The target is a bacterial CRM domain-containing protein: MLTGKQKRFLRAQANVLRPLMQIGKNELTDNFLKQLLPALEKRELIKISILQNTDLTPKQVAQWLVDQNLDLEVPQTIGHSLLVYRPASKEKYQVISKKVQAI

The starting binder is a nanobody: QVQLVESGGGLVQAGGSLTLSCVASGRTRIIATTGWFRQAPGKEREFVAAITRITGSTNYADSVKGRFTISRDDAKNTVYLQMNSLKPEETAVYYCAATRALSLSRDPEGYKYWGQGTQVTVSS

Predicted starting complex, target first:
């Protein structure tokens, strides 16, 4: 579980991120997770935008993601987007997560 | 693992009512959508209704709209199917099914977890 300092660090890293993935009227599915998890393994922190063709809110998407019990966290929901953080399992990708652990 | 157990089936006269229950146990937090399907002898399994946990959205087969109501009690990890104005052709085994997908799929293949079913018999 992330501390307040760790969440602030992750939000600061995200200021220069552009959305890597989008969620539209296609519903949240196993196929979405099959795309999300490899992206999180390589990048550890990604921004997802929610298209206006759905009534889903960032908080509802965050709730669904957390409920999947995949060792991921959502340090920010703002506007029509959210940040998703998951520490990489492979050491070569552990960049942001090593910085988070040092805090 | 998720386990689903249906109850509430039985024998009812045409025009009567029944309430089916589906109790989920195990790792129930991952379930985003719960649905009801039914299978009459000699027929393929057909969609009846579905409900999502996070949004509360519902979907009904056209043949049951206005007569059946799907609902959810999160505290009990239970989904209900209220069936009113039952018809003899609705005699079937009713199955509860669940998936982690946040969708109202009518396709049985979209659901990973299944109960053993409960028999509903509607006599004329």
């Amino acid at each position: 579980m992330l501390t307040g300092k760790q969440k602030r660090f992750l939000r600061a890293q995200a200021n220069v991120l552009r959305p890597l993935m989008q969620i539209g009227k296609n519903e949240l599915t196993d196929n979405f997770l099959k795309q999300l998890l490899p992206a999180l393994e390589k990048r550890e922190l990604i921004k997802i935008s929610i298209l206006q063709n759905t009534d889903l809110t960032p908080k509802q998407v965050a709730q669904w993601l957390v409920d999947q019990n995949l060792d991921l966290e959502v340090p920010q929901t703002i506007g029509h987007s959210l940040l998703v953080y998951r520490p990489a399992s492979k050491e070569k990708y552990q960049v942001i997560s090593k910085k988070v652990q040092a805090i | 693992q998720v386990q689903l157990v249906e109850s509430g089936g039985g024998l009812v006269q045409a025009g009567g009512s029944l309430t089916l229950s589906c109790v989920a146990s195990g790792r129930t937090r991952i379930i985003a959508t719960t649905g009801w399907f039914r299978q009459a002898p000699g027929k393929e399994r057909e969609f009846v209704a579905a409900i999502t946990r996070i949004t509360g959205s519902t979907n009904y087969a056209d043949s049951v709209k206005g007569r059946f109501t799907i609902s959810r009690d999160d505290a009990k990890n239970t989904v209900y199917l209220q069936m009113n104005s039952l018809k003899p052709e609705e005699t079937a085994v009713y199955y509860c099914a669940a998936t982690r997908a946040l969708s109202l799929s009518r396709d049985p293949e979209g659901y990973k977890y299944w109960g053993q079913g409960t028999q509903v018999t509607v006599s004329s």

The site combines the target's helical residues D30, L33, Q60, Q63, W64 and V66 to Q68 with its loop residues N26, L28, T29, D55, L56 and N69. The nanobody initially meets it through R29 and I30 in CDR1, R53 and I54 in CDR2, and R100, A101 and L102 in CDR3. Numbering runs sequentially along each chain and follows no antibody scheme. Every structure and every verdict on binding comes from computation, not measurement.

The first mutant, R100L with L102M in CDR3, is predicted to perform worse against the target than the starting design, which remains the current lead. Leucine at 100 keeps the packing on target D30 and the backbone hydrogen bond to W64, but gives up the arginine's contacts with L33 and Q68, including a hydrogen bond to Q68. The binder's M102 reaches beyond target L28 to L56 and W64, apparently without making up the loss.

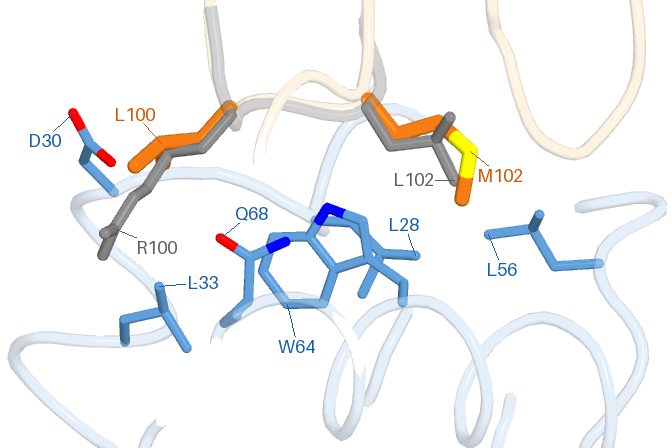
R100L and L102M are shown with target L28, D30, L33, L56, W64 and Q68, with old side chains gray, new ones orange and target residues blue. Each close-up shows one of several predicted models, with close polar atoms joined by dashes; the text follows the consensus of the predictions, so the two can differ.

Modelling A101G with S103Y suggests far poorer binding. In the lead, A101 rests on target T29 and S103 has no steady partner. The mutant cannot be placed reliably on the target, so the effects of a more flexible backbone and an added ring cannot be separated.

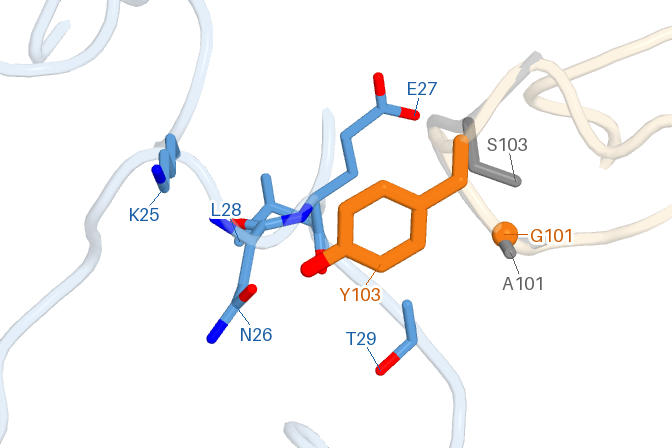
A101G and S103Y are overlaid on the lead's pose beside target K25 to T29.

Our model suggests that R100M greatly hinders recognition of the target. Methionine still lies against target D30, L33 and Q68 and adds packing on W64, but the hydrogen bond to Q68 disappears. Filling the space thus seems insufficient without a polar group.

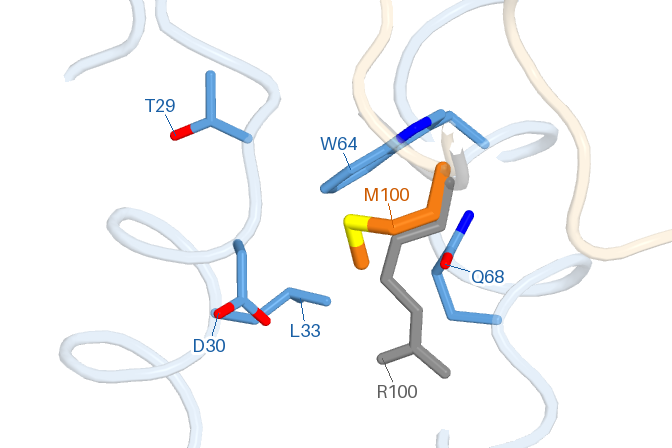
R100M is shown with target T29, D30, L33, W64 and Q68.

With L102H and S103W, predicted binding comes out much weaker than for the current lead. The binder's L102 normally pairs with target L28 through both a backbone hydrogen bond and nonpolar packing. Histidine may suit that neighbour poorly, but there is no dependable pose, and the bulky tryptophan could also be responsible.

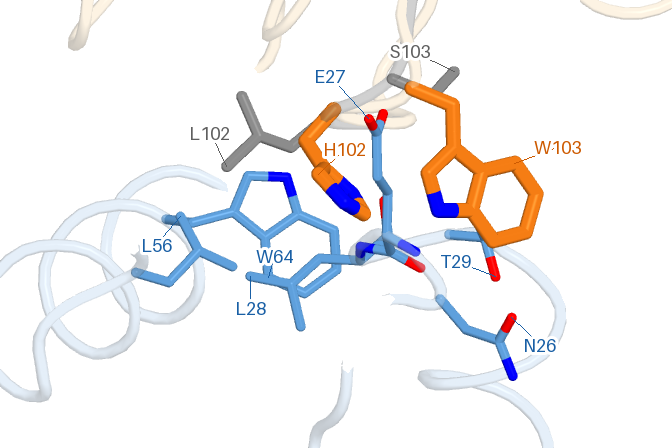
L102H and S103W are overlaid on the lead's pose near target N26 to T29, L56 and W64.

Due to R100L alone, the modelled interaction is severely undermined. No reliable pose emerges, and leucine has no way to reproduce the arginine's side-chain hydrogen bond to target Q68. The same mutation costs less alongside L102M, which suggests that methionine at 102 offers some compensation in that pair.

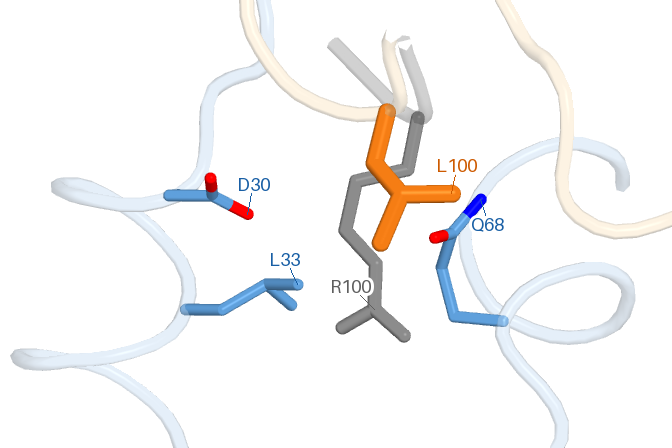
R100L is overlaid on the lead's pose beside target D30, L33 and Q68.

Upon mutation to I30S and A101S, the complex is expected to form far less readily. Two nonpolar binder side chains, resting on target Q68 and T29 respectively, become small polar ones. Lost packing is a plausible cause, although the mutant's placement is too uncertain to show it.

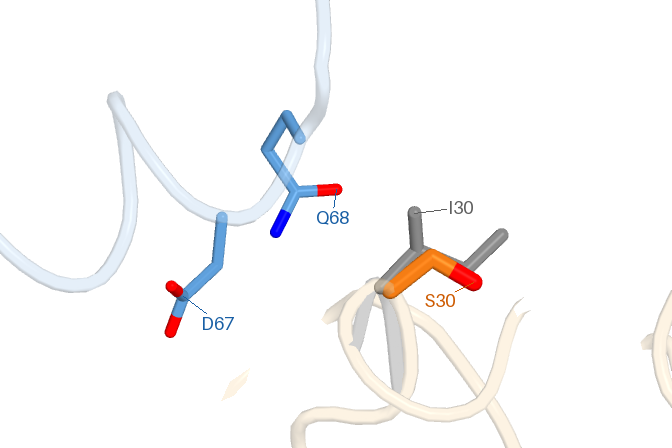
I30S is overlaid on the lead's pose beside target D67 and Q68.

Against the target, the form carrying S103N and L104N is predicted to perform worse than the current lead. Neither CDR3 position has a steady contact beforehand. Afterwards, N103 hydrogen-bonds to target N26 while N104 stays unengaged, so the contacts do not explain the decline.

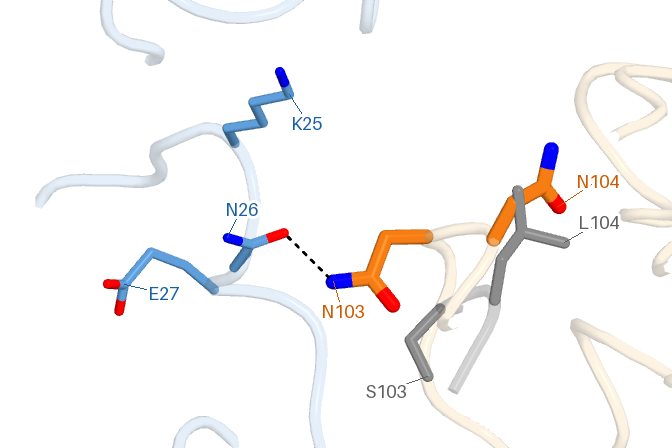
S103N and L104N are shown with target K25, N26 and E27.

Modelling R27Y in CDR1 suggests better binding. The arginine only grazes target N69, whereas tyrosine packs against it and hydrogen-bonds to the backbone of D67. A rigid ring with a polar tip probably fits this end of the helix better than a flexible charged chain. This mutant becomes the current lead.

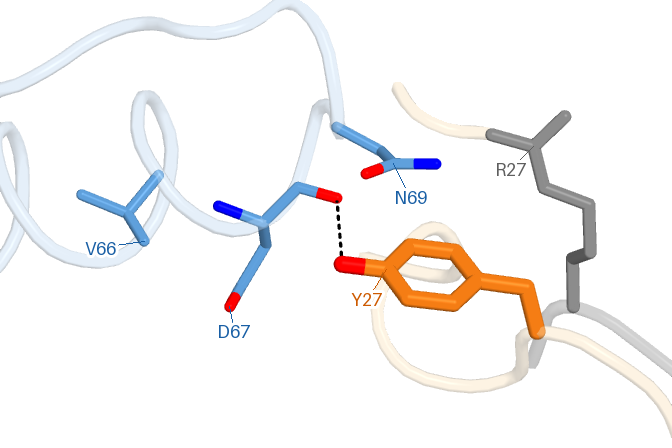
R27Y is shown with target V66, D67 and N69.

Our model suggests that R29K has little effect on recognition of the target. Lysine preserves the packing on target D67 but loses the salt bridge. That bridge appears dispensable, perhaps because the binder's R53 also pairs with D67. The lead keeps R29.

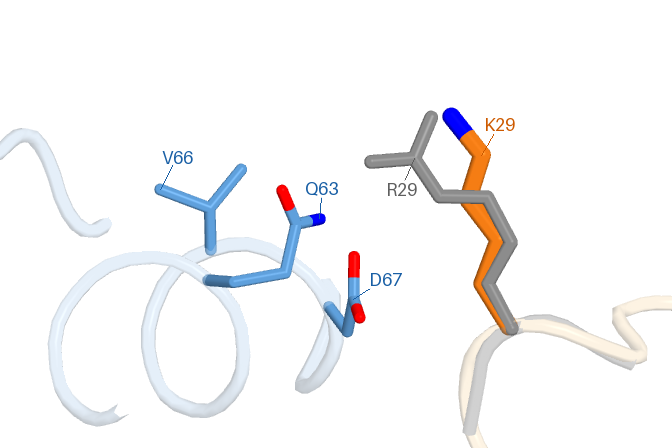
R29K is shown with target Q63, V66 and D67.

With Y27D and L102G, computed binding comes out far weaker than for the current lead. The mutations remove the ring that meets target D67 and N69 and the leucine that, in this lead, touches both L28 and L56. Aspartate also brings a negative charge near target D67. Any of these changes could matter, and no trustworthy pose distinguishes them.

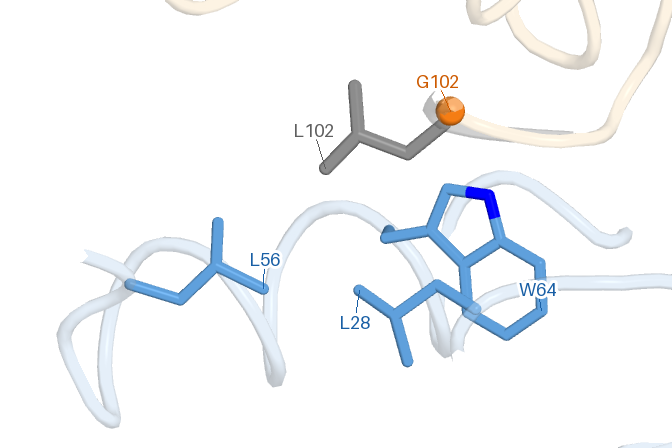
L102G is overlaid on the lead's pose beside target L28, L56 and W64.

Due to I30S alone, the predicted interaction is greatly weakened. Isoleucine packs against target Q68, while serine merely brushes D67 and Q68. Hydrogen bonds elsewhere vanish too, from binder Y27 to the target's D67 backbone and from binder R100 to target Q68. The branched side chain therefore seems to hold neighbouring contacts in position as well as making its own.

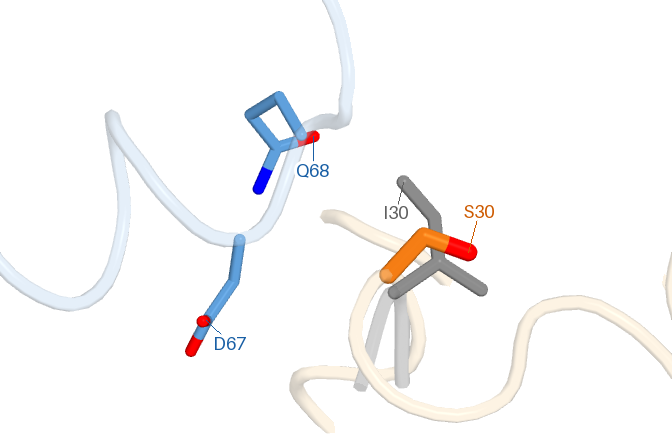
I30S is shown with target D67 and Q68.

Upon mutation to R29Y and R100L, the complex is predicted to form much less readily. In the current lead these arginines make salt bridges to target D67 and D30 respectively, which neither replacement can do. The mutant has no well-defined pose, and since R100L is damaging alone, the result says little about tyrosine at 29.

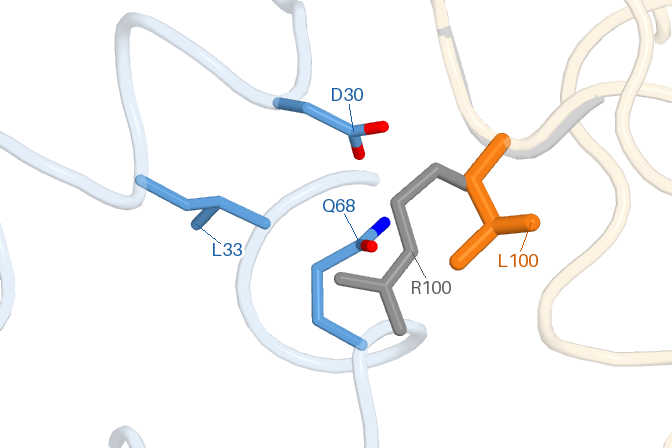
R100L is overlaid on the lead's pose near target D30, L33 and Q68.

The form carrying R53D and I54V in CDR2 is expected to perform far worse than the current lead. R53D turns a salt-bridge partner of target D67 into a like charge, and I54V shortens a side chain lying against target Q60, Q63 and W64. Repulsion is a likely contributor, but the mutations come together and the model finds no convincing placement.

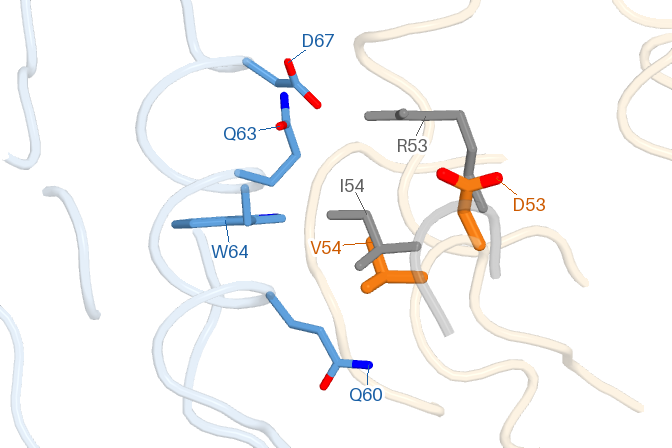
R53D and I54V are shown with target Q60, Q63, W64 and D67.

Modelling I54Y with R100N suggests better binding. Tyrosine keeps contact with target Q60 and W64, exchanges Q63 for L56, and adds a hydrogen bond to the W64 backbone. Asparagine gives up the arginine's packing and salt bridge, yet hydrogen-bonds to target D30 and Q68 and retains the backbone bond to W64. Elsewhere, binder K112 now forms a salt bridge with target D30, and binder Y27 settles against D67. Neither mutation can take sole credit, and both pass into the current lead.

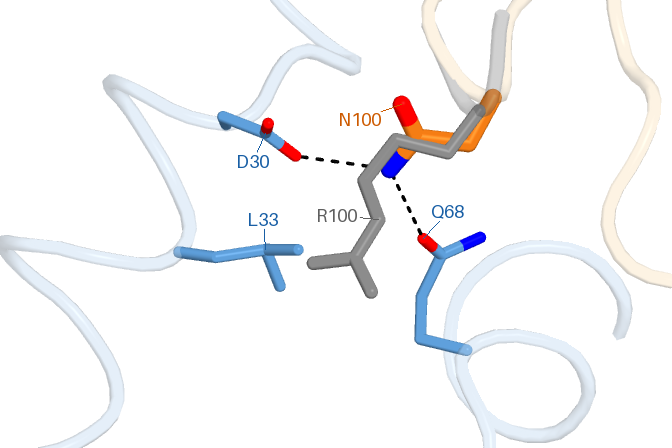
R100N is shown with target D30, L33 and Q68.

Our model suggests that R29K, made in this new lead, leaves recognition about the same. Once more the packing on target D67 survives and the salt bridge does not, supporting the view that this charge pair adds little. R29 is retained.

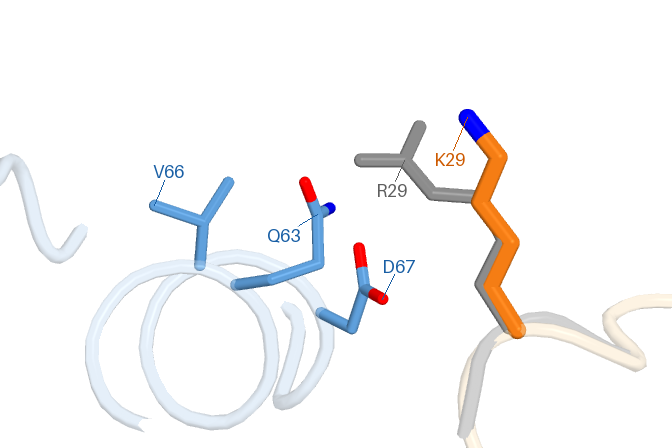
R29K is shown beside target Q63, V66 and D67.

With N100F, predicted binding comes out far weaker than for the current lead. Phenylalanine lies against target D30, L33 and W64 and keeps the backbone bond to W64, but forfeits the hydrogen bonds to D30 and Q68. As with leucine and methionine, nonpolar bulk seems a poor substitute for satisfying these polar groups.

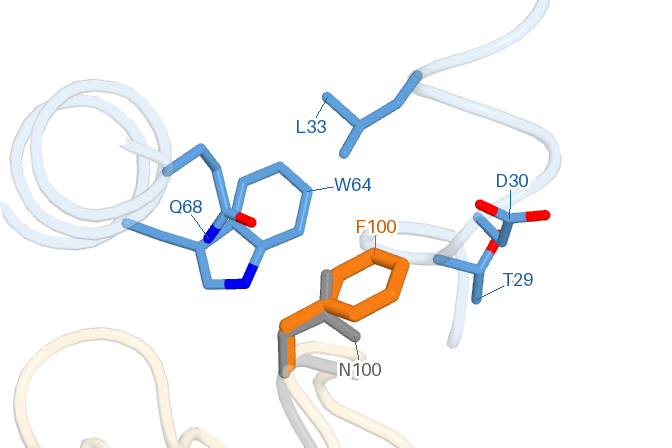
N100F is shown with target T29, D30, L33, W64 and Q68.

Due to T55L in CDR2 and S103R in CDR3, the modelled interaction is reinforced. Leucine packs against target D55 and L56, which threonine scarcely reaches. Arginine, replacing an unengaged serine, lies along target N26 and hydrogen-bonds to its backbone. Both longer side chains appear to bridge gaps to the target's loops, though their separate contributions are unknown. The pair joins the current lead.

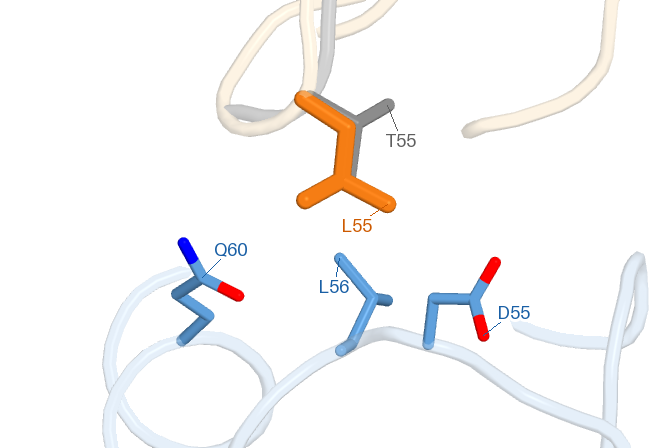
T55L is shown with target D55, L56 and Q60.

Upon the reversion Y54I, the complex is expected to form far less readily. In the lead, tyrosine spans target L56, Q60, Q63 and W64 and hydrogen-bonds to the W64 backbone. Isoleucine holds only Q60, and the binder's neighbouring L55 loses its packing on target D55. This single change shows how much the prediction depends on Y54 in this background, and the tyrosine stays.

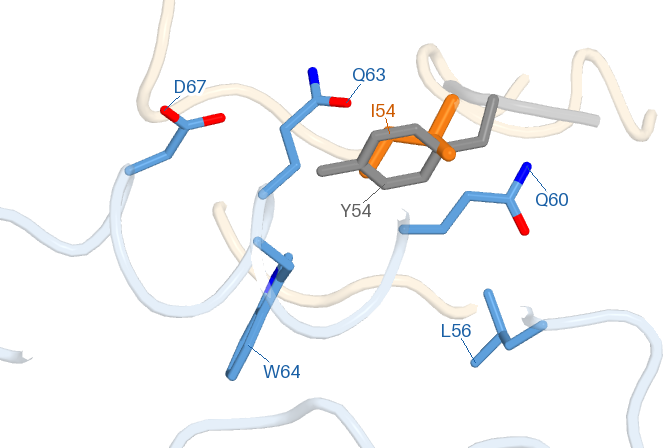
Y54I is shown with target L56, Q60, Q63, W64 and D67.

The best design overall carries R27Y, I54Y, T55L, R100N and S103R, and is predicted to bind far better than the starting nanobody.

Its sequence is: QVQLVESGGGLVQAGGSLTLSCVASGYTRIIATTGWFRQAPGKEREFVAAITRYLGSTNYADSVKGRFTISRDDAKNTVYLQMNSLKPEETAVYYCAATNALRLSRDPEGYKYWGQGTQVTVSS

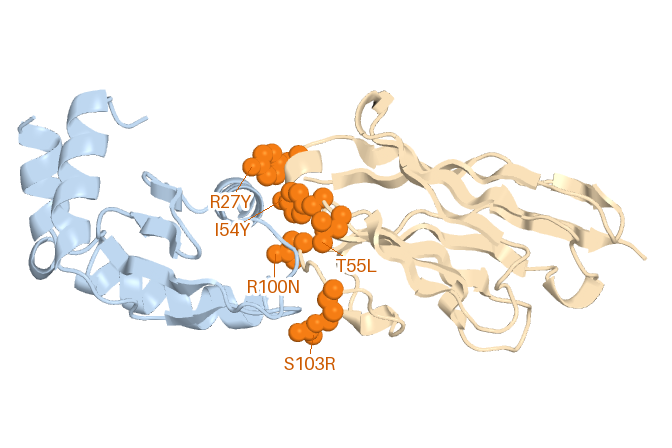
The final complex is shown with the target pale blue, the binder pale orange and the side chains that differ from the start as orange spheres.

The predictions favor a binder that covers the target's helix from Q60 to Q68 with both packing and hydrogen bonds. Tyrosines at binder positions 27 and 54 supply both, laying a ring on the surface while bonding to the target's backbone. Position 30 is best served by the nonpolar bulk of isoleucine against target Q68. Position 100 calls for a polar side chain that can hydrogen-bond to that same glutamine, as asparagine and arginine do. The target's acidic D67 and D30 are met by the binder's positive R53 and K112, while position 29 accepts arginine or lysine.

Along the target's loops, the favored design keeps binder A101 against T29 and binder L102 paired with L28, and extends the interface through L55 and R103, whose benefit is seen only jointly. The clearest changes to avoid are a nonpolar residue at 100, serine at 30 and a return to isoleucine at 54. On the weaker evidence of paired mutations, the predictions also discourage acidic residues at 27 or 53, near target D67, and glycine at 101 or 102.